Editing a minibinder against a DUF192 domain

The target is a DUF192 domain-containing protein from Selenomonadaceae.

Target sequence: MEIKITTADTFFARFRGLMLRRHLPAGHGLLLTPCNSIHMCFMRFAIDAIFIDRNYRVLKIARNVKPWIGLAWCKDAWGVVEINAGEANTLQVGTTLKLSTGDVR

Starting minibinder: NRREKIERALRLAEEIIEGLRRMGLSEEEARELEEQVSELRGRLEAGSMKFVEKPLRILEVAHREVRRAQRAAQ

A model of the two together, with the target as the first chain:
Amino acid sequence: MEIKITTADTFFARFRGLMLRRHLPAGHGLLLTPCNSIHMCFMRFAIDAIFIDRNYRVLKIARNVKPWIGLAWCKDAWGVVEINAGEANTLQVGTTLKLSTGDVR
Amino acid sequence: NRREKIERALRLAEEIIEGLRRMGLSEEEARELEEQVSELRGRLEAGSMKFVEKPLRILEVAHREVRRAQRAAQ
């Protein structure tokens, strides 16, 4: 599974996350780092949250995390990859993700 | 009591937006977040979101995060 990501590595970027979006393109995601927890305030759509270590190994998958009521965390995570709900349906814990930086720098 | 929780949640949401403005959130971005506050109010008042405690709890956490960040910036 390969995901094209934008990275959010400042407080403002991590907190804002996907709040101002109405959707993500298929196969795209947001990497929040450092980060080990998420909450869904001000969100407009559900996501799958993939908790990873520094080597992109999947530690935990929180599926179908819903706006306003979703909360998930993973104590040992270095980062969280947020993607559209359902796109992580075949992903398993222990897999190493293939992340490509979206070249939108 | 339920009404009070709804009003507290909405108040926290507004305070979060104000804190984000102080940290650089643009006027256009703030307006979009205010739209979300309006949508949340509608869902809570119409009863389609029956458990006010979850959004309230999440807003309390988020509010604390914004205040911590504001203190760290000073």

All structures and binding outcomes here are computed predictions, not measurements.

Does the L59I+V66I mutant hold the target as well as the starting design? Yes, it is predicted to hold better, and it becomes the incumbent. Both third-helix positions keep their partners, I59 against target W68 and I66 against target F15, while binder I58 gains target W68 and L71. Isoleucine may fit these aromatic surfaces more snugly, though neither edit can be credited alone.

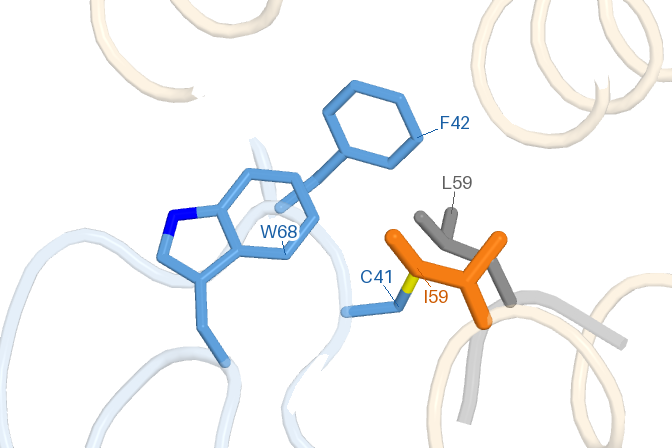
L59I beside target C41, F42 and W68, with the old side chain gray, the new one orange and target residues blue. Each close-up shows one of several predicted models, with close polar atoms joined by dashes; some don't hold up in repeat predictions, and the text doesn't count them.

Does I16A+A62S lose or gain affinity relative to the incumbent? It loses a great deal of predicted affinity, and no reliable bound structure emerges. Binder I16 covered target F15 and F42, and A62 sat against target F15, H39 and C41. Shrinking one and making the other polar probably undermines this largely hydrophobic patch.

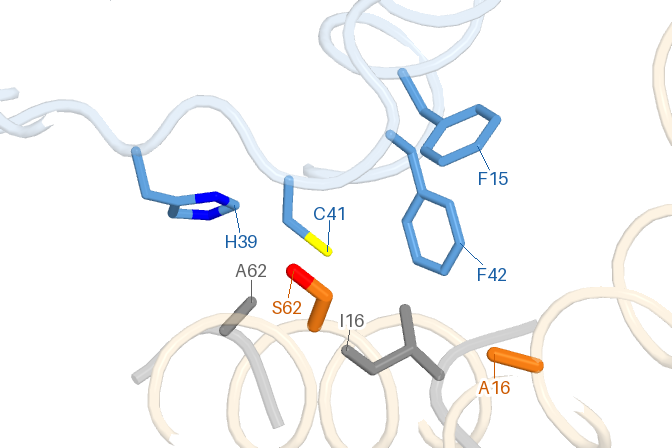
I16A+A62S with target F15, H39, C41 and F42.

Would I17M make the binder worse or better? Worse, by prediction. In the first helix, I17 rests against target F42, whereas methionine only grazes it. The branched, less flexible isoleucine seems to support the ring better.

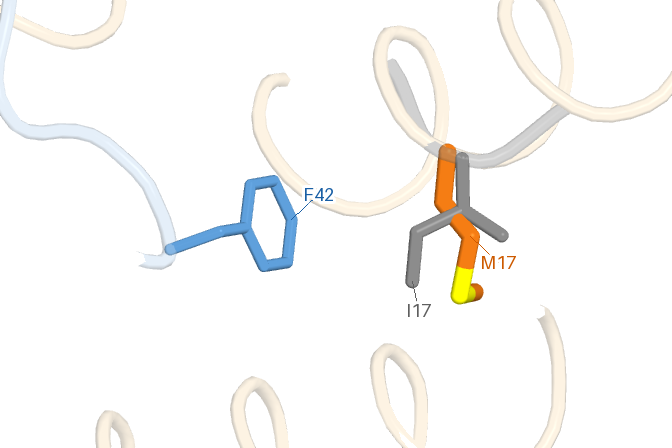
I17M beside target F42.

Does Q36M+S38E+I58A hold on as well as the incumbent? Yes, its computed grip is better, and all three edits carry forward. In the second helix, M36 gives up glutamine's hydrogen bond to the target F42 backbone but still lies against F42 and R44. Position 38 has no lasting contact either way. A58 keeps target I69 and L71, and binder V61 now reaches L71 too. A smaller residue at 58 may let the helix settle closer, but the edits' shares are unknown.

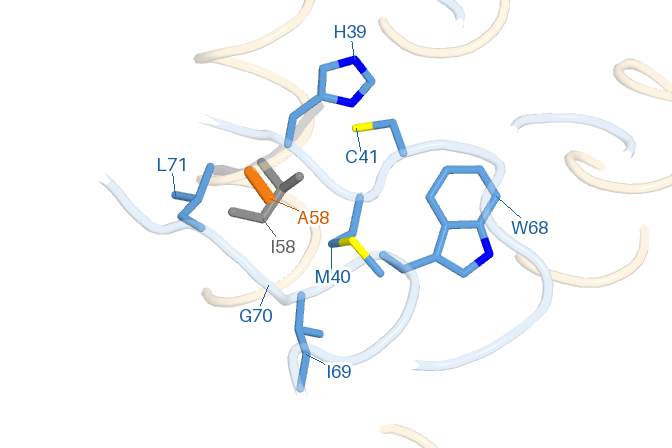
I58A among target H39, M40, C41, W68, I69, G70 and L71.

Is affinity lost or gained with L20Y+M36K+E65D? Much is lost in the model. Binder Y20 misses leucine's contact with target F12, and D65 meets target F15, which binder I16 and A62 both lose. K36 hydrogen bonds to the backbone of target M19 and F42 but puts a positive charge near target R44. Repulsion and disturbed packing could both contribute.

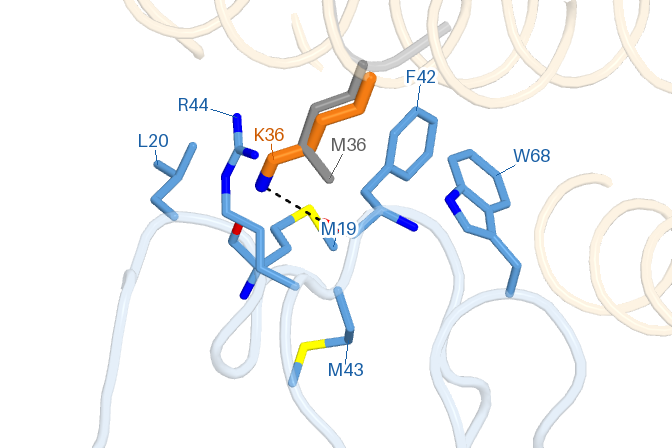
M36K with target M19, L20, F42, M43, R44 and W68.

Would R43V hurt or help? It is predicted to hurt. Binder R43 only brushes target W68, and valine has no lasting contact. So small a difference hardly explains the result, although valine's poor helix propensity might matter.

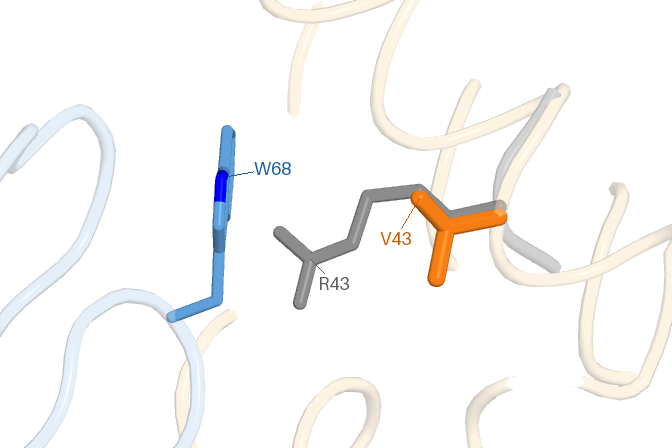
R43V near target W68.

Does E32L+L40A+I59L keep the incumbent's hold? No, the predicted hold is far weaker, with no dependable placement on the target. Binder E32 lay against target L20, while L40 and I59 both met target W68. Leucine at 59 was compatible with the starting interface, so suspicion leans toward the other edits, particularly stripping L40's bulk from the tryptophan.

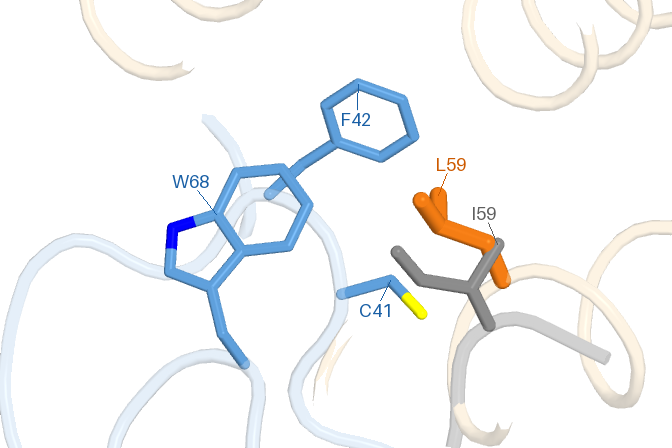
I59L beside target C41, F42 and W68.

Does M36W+R43M+I59T lose or gain affinity? Computed affinity falls sharply, and the model cannot settle on a complex. Tryptophan may be too bulky for M36's place against target F42 and R44, and threonine brings a hydroxyl to where I59 met target C41 and W68. Losing binder R43, already unfavorable in R43V, could add to the cost.

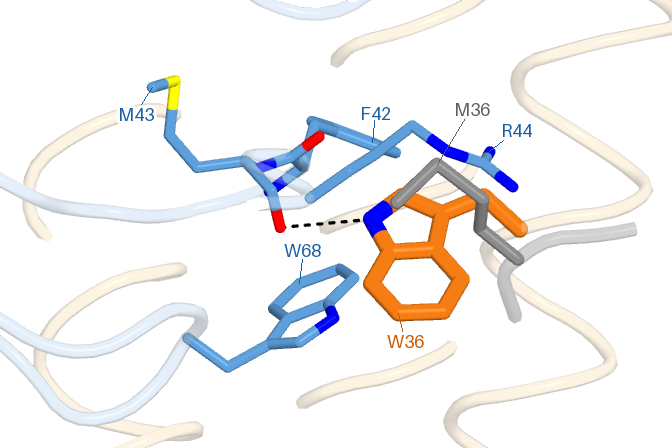
M36W with target F42, M43, R44 and W68.

Would E32K+A62L bind worse or better? Far worse, the prediction says. Binder K32 still touches target L20, but reverses a charge in the vicinity of target R44. L62 reaches target F11, C41 and F42, yet both it and binder I16 lose target F15. The larger residue may wedge the surfaces apart despite its new contacts.

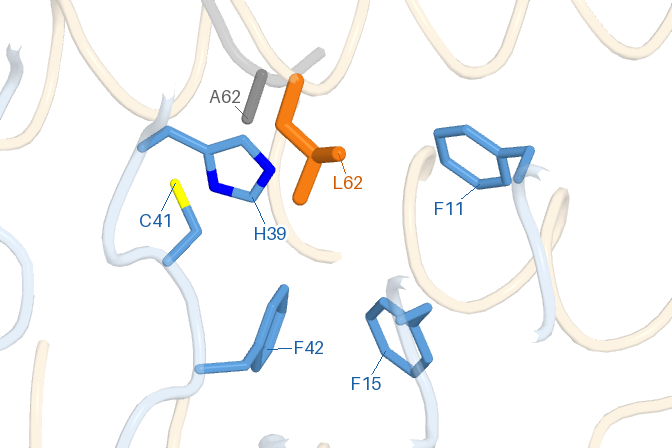
A62L among target F11, F15, H39, C41 and F42.

Does K54A hold on as well as the incumbent? Yes, about as well in the model, so the incumbent stays. Alanine touches target I69 just as lysine did, suggesting that the long chain and its charge add little here.

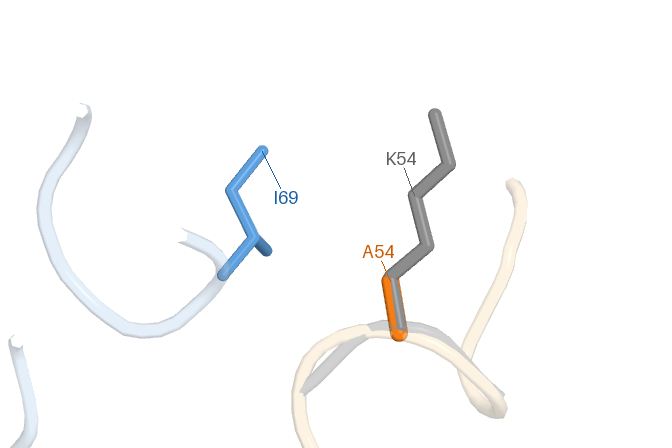
K54A beside target I69.

Does L25K+E65Q bring a loss or a gain in affinity? A large predicted loss. L25, in a binder loop, lightly touched target F12 and R16, and lysine there sets a positive charge beside that arginine. Q65 trades glutamate's faint contacts around target S37 and H39 for firmer contact with F15. Repulsion is a plausible cause, but removing the acid may also count.

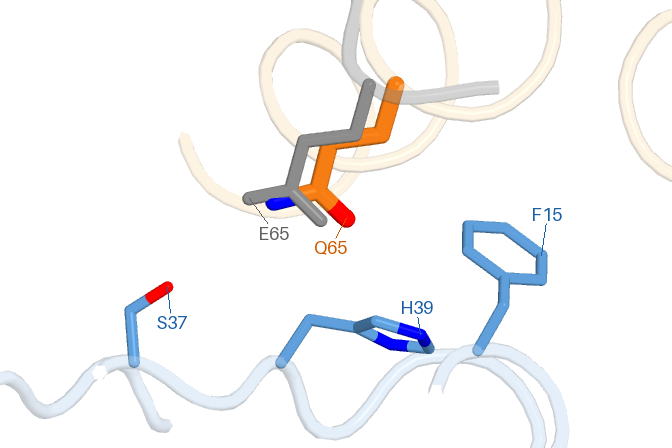
E65Q with target F15, S37 and H39.

Would M23N+E29A+E65K weaken or strengthen binding? It is expected to weaken it greatly, and no trustworthy complex is found. The edits remove binder M23's hydrophobic cover for target F11 and F12, eliminate E29's salt bridge to target R16, and reverse the charge near target H39. Any of these could be responsible.

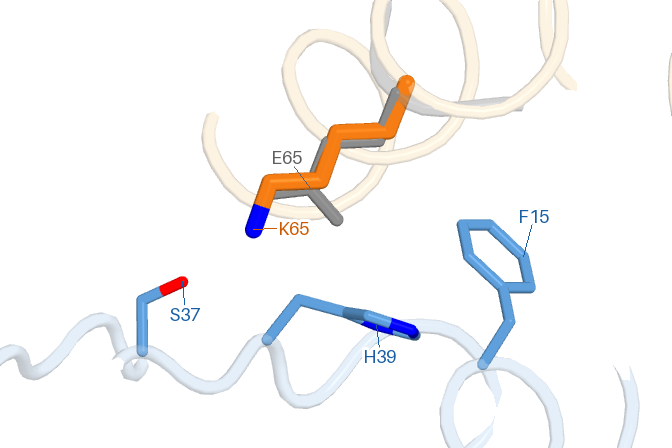
E65K, laid onto the earlier design's pose, with target F15, S37 and H39.

Does L33I+R57Y hold the target as well as before? No, its modelled hold is much poorer. Binder I33 keeps target L20 and F42, and Y57 meets target L71 more fully than arginine did. Elsewhere, binder V37 loses target F42 and A58 loses target I69, while other contacts form. The helices may shift, but the contacts don't clearly explain so large a drop.

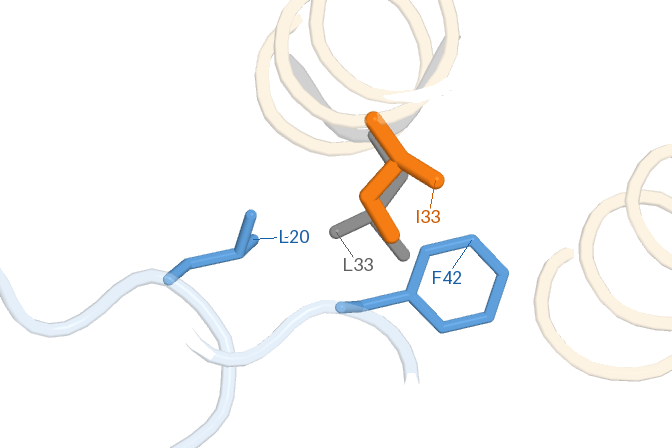
L33I beside target L20 and F42.

Does V37L lose or gain affinity? Neither, as predicted, and it is not kept. Binder V37 sits against target F42, while leucine skims both F42 and W68. Gains elsewhere, including a salt bridge from binder E32 to target R44, may offset the looser fit.

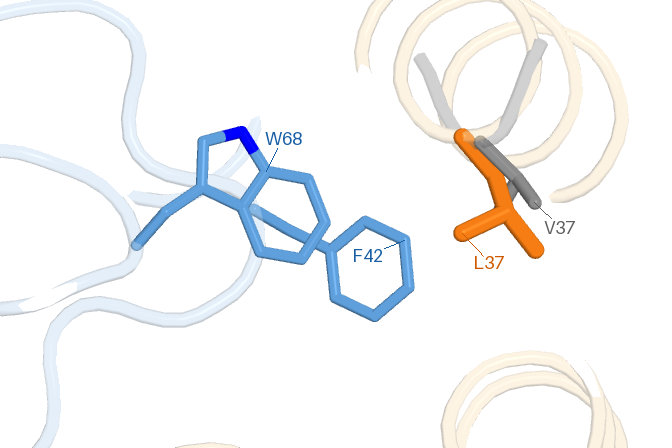
V37L with target F42 and W68.

Would P55T make binding worse or better? Better, by computation, and it takes over as incumbent. Threonine only grazes target W68 and I69, where proline rested on I69, but binder F51 now reaches that isoleucine. Removing proline may relax the third helix and bring F51 into play.

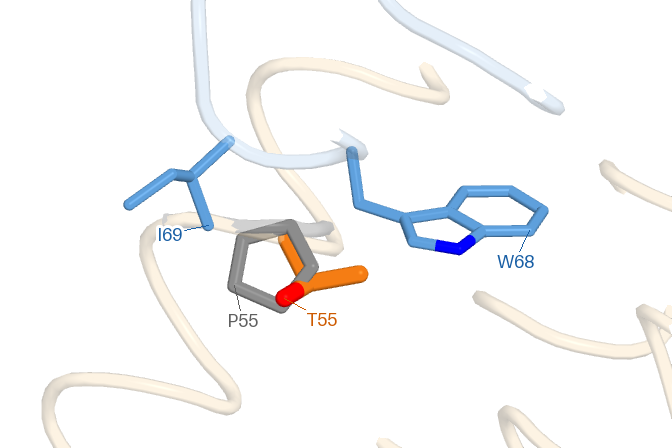
P55T beside target W68 and I69.

Does I17F+L20W hold on as well as the incumbent? No, it is predicted to hold far less well. Binder F17 loses target F42. Binder W20 spreads onto target R16 and L20, but I16 and A62 lose target F15, as they did in the L20Y mutant. Large rings here may crowd out their neighbors.

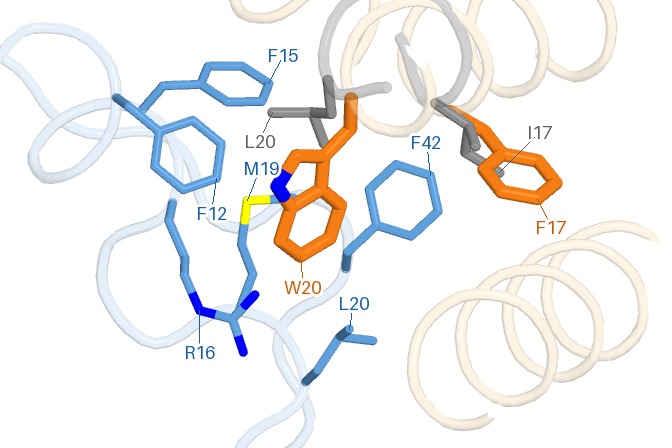
I17F+L20W with target F12, F15, R16, M19, L20 and F42.

The best design overall is Q36M+S38E+P55T+I58A+L59I+V66I, with a confidently modelled interface and far better predicted binding than the start.

Final sequence: NRREKIERALRLAEEIIEGLRRMGLSEEEARELEEMVEELRGRLEAGSMKFVEKTLRAIEVAHREIRRAQRAAQ

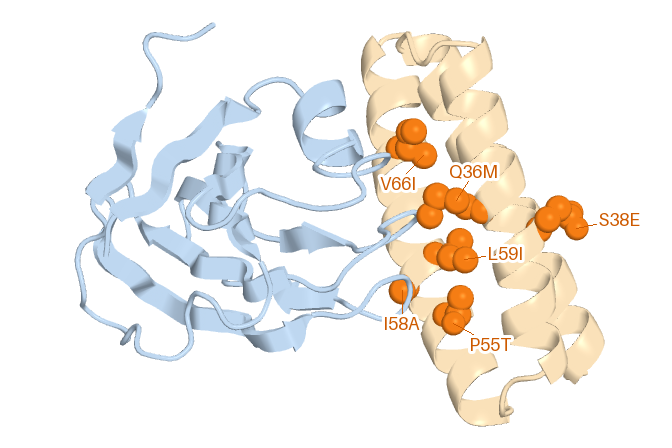
The final complex, with the target pale blue, the binder pale orange and side chains that differ from the start as orange spheres.

For this target, the predictions favor medium-sized hydrophobic side chains fitted around its aromatic residues. Binder I16, L20 and I66 cover target F15, and I16, I17, L33, M36 and V37 surround target F42. Binder M23 meets target F11 and F12, while L40 and I59 support target W68. The best design has small alanines at 58 and 62, and threonine rather than proline at 55. Its acids E29 and E32 pair with target R16 and R44. Binder R43 is worth keeping, as E65 may be, whereas 54 tolerates alanine and 37 tolerates leucine.

The predictions disfavor methionine at binder position 17. With less certainty, since these edits came in groups, they also argue against large rings at 17, 20 or 36, extra bulk at 62, lysines near the target's arginines, and small or polar replacements for I16, M23, L40 or I59.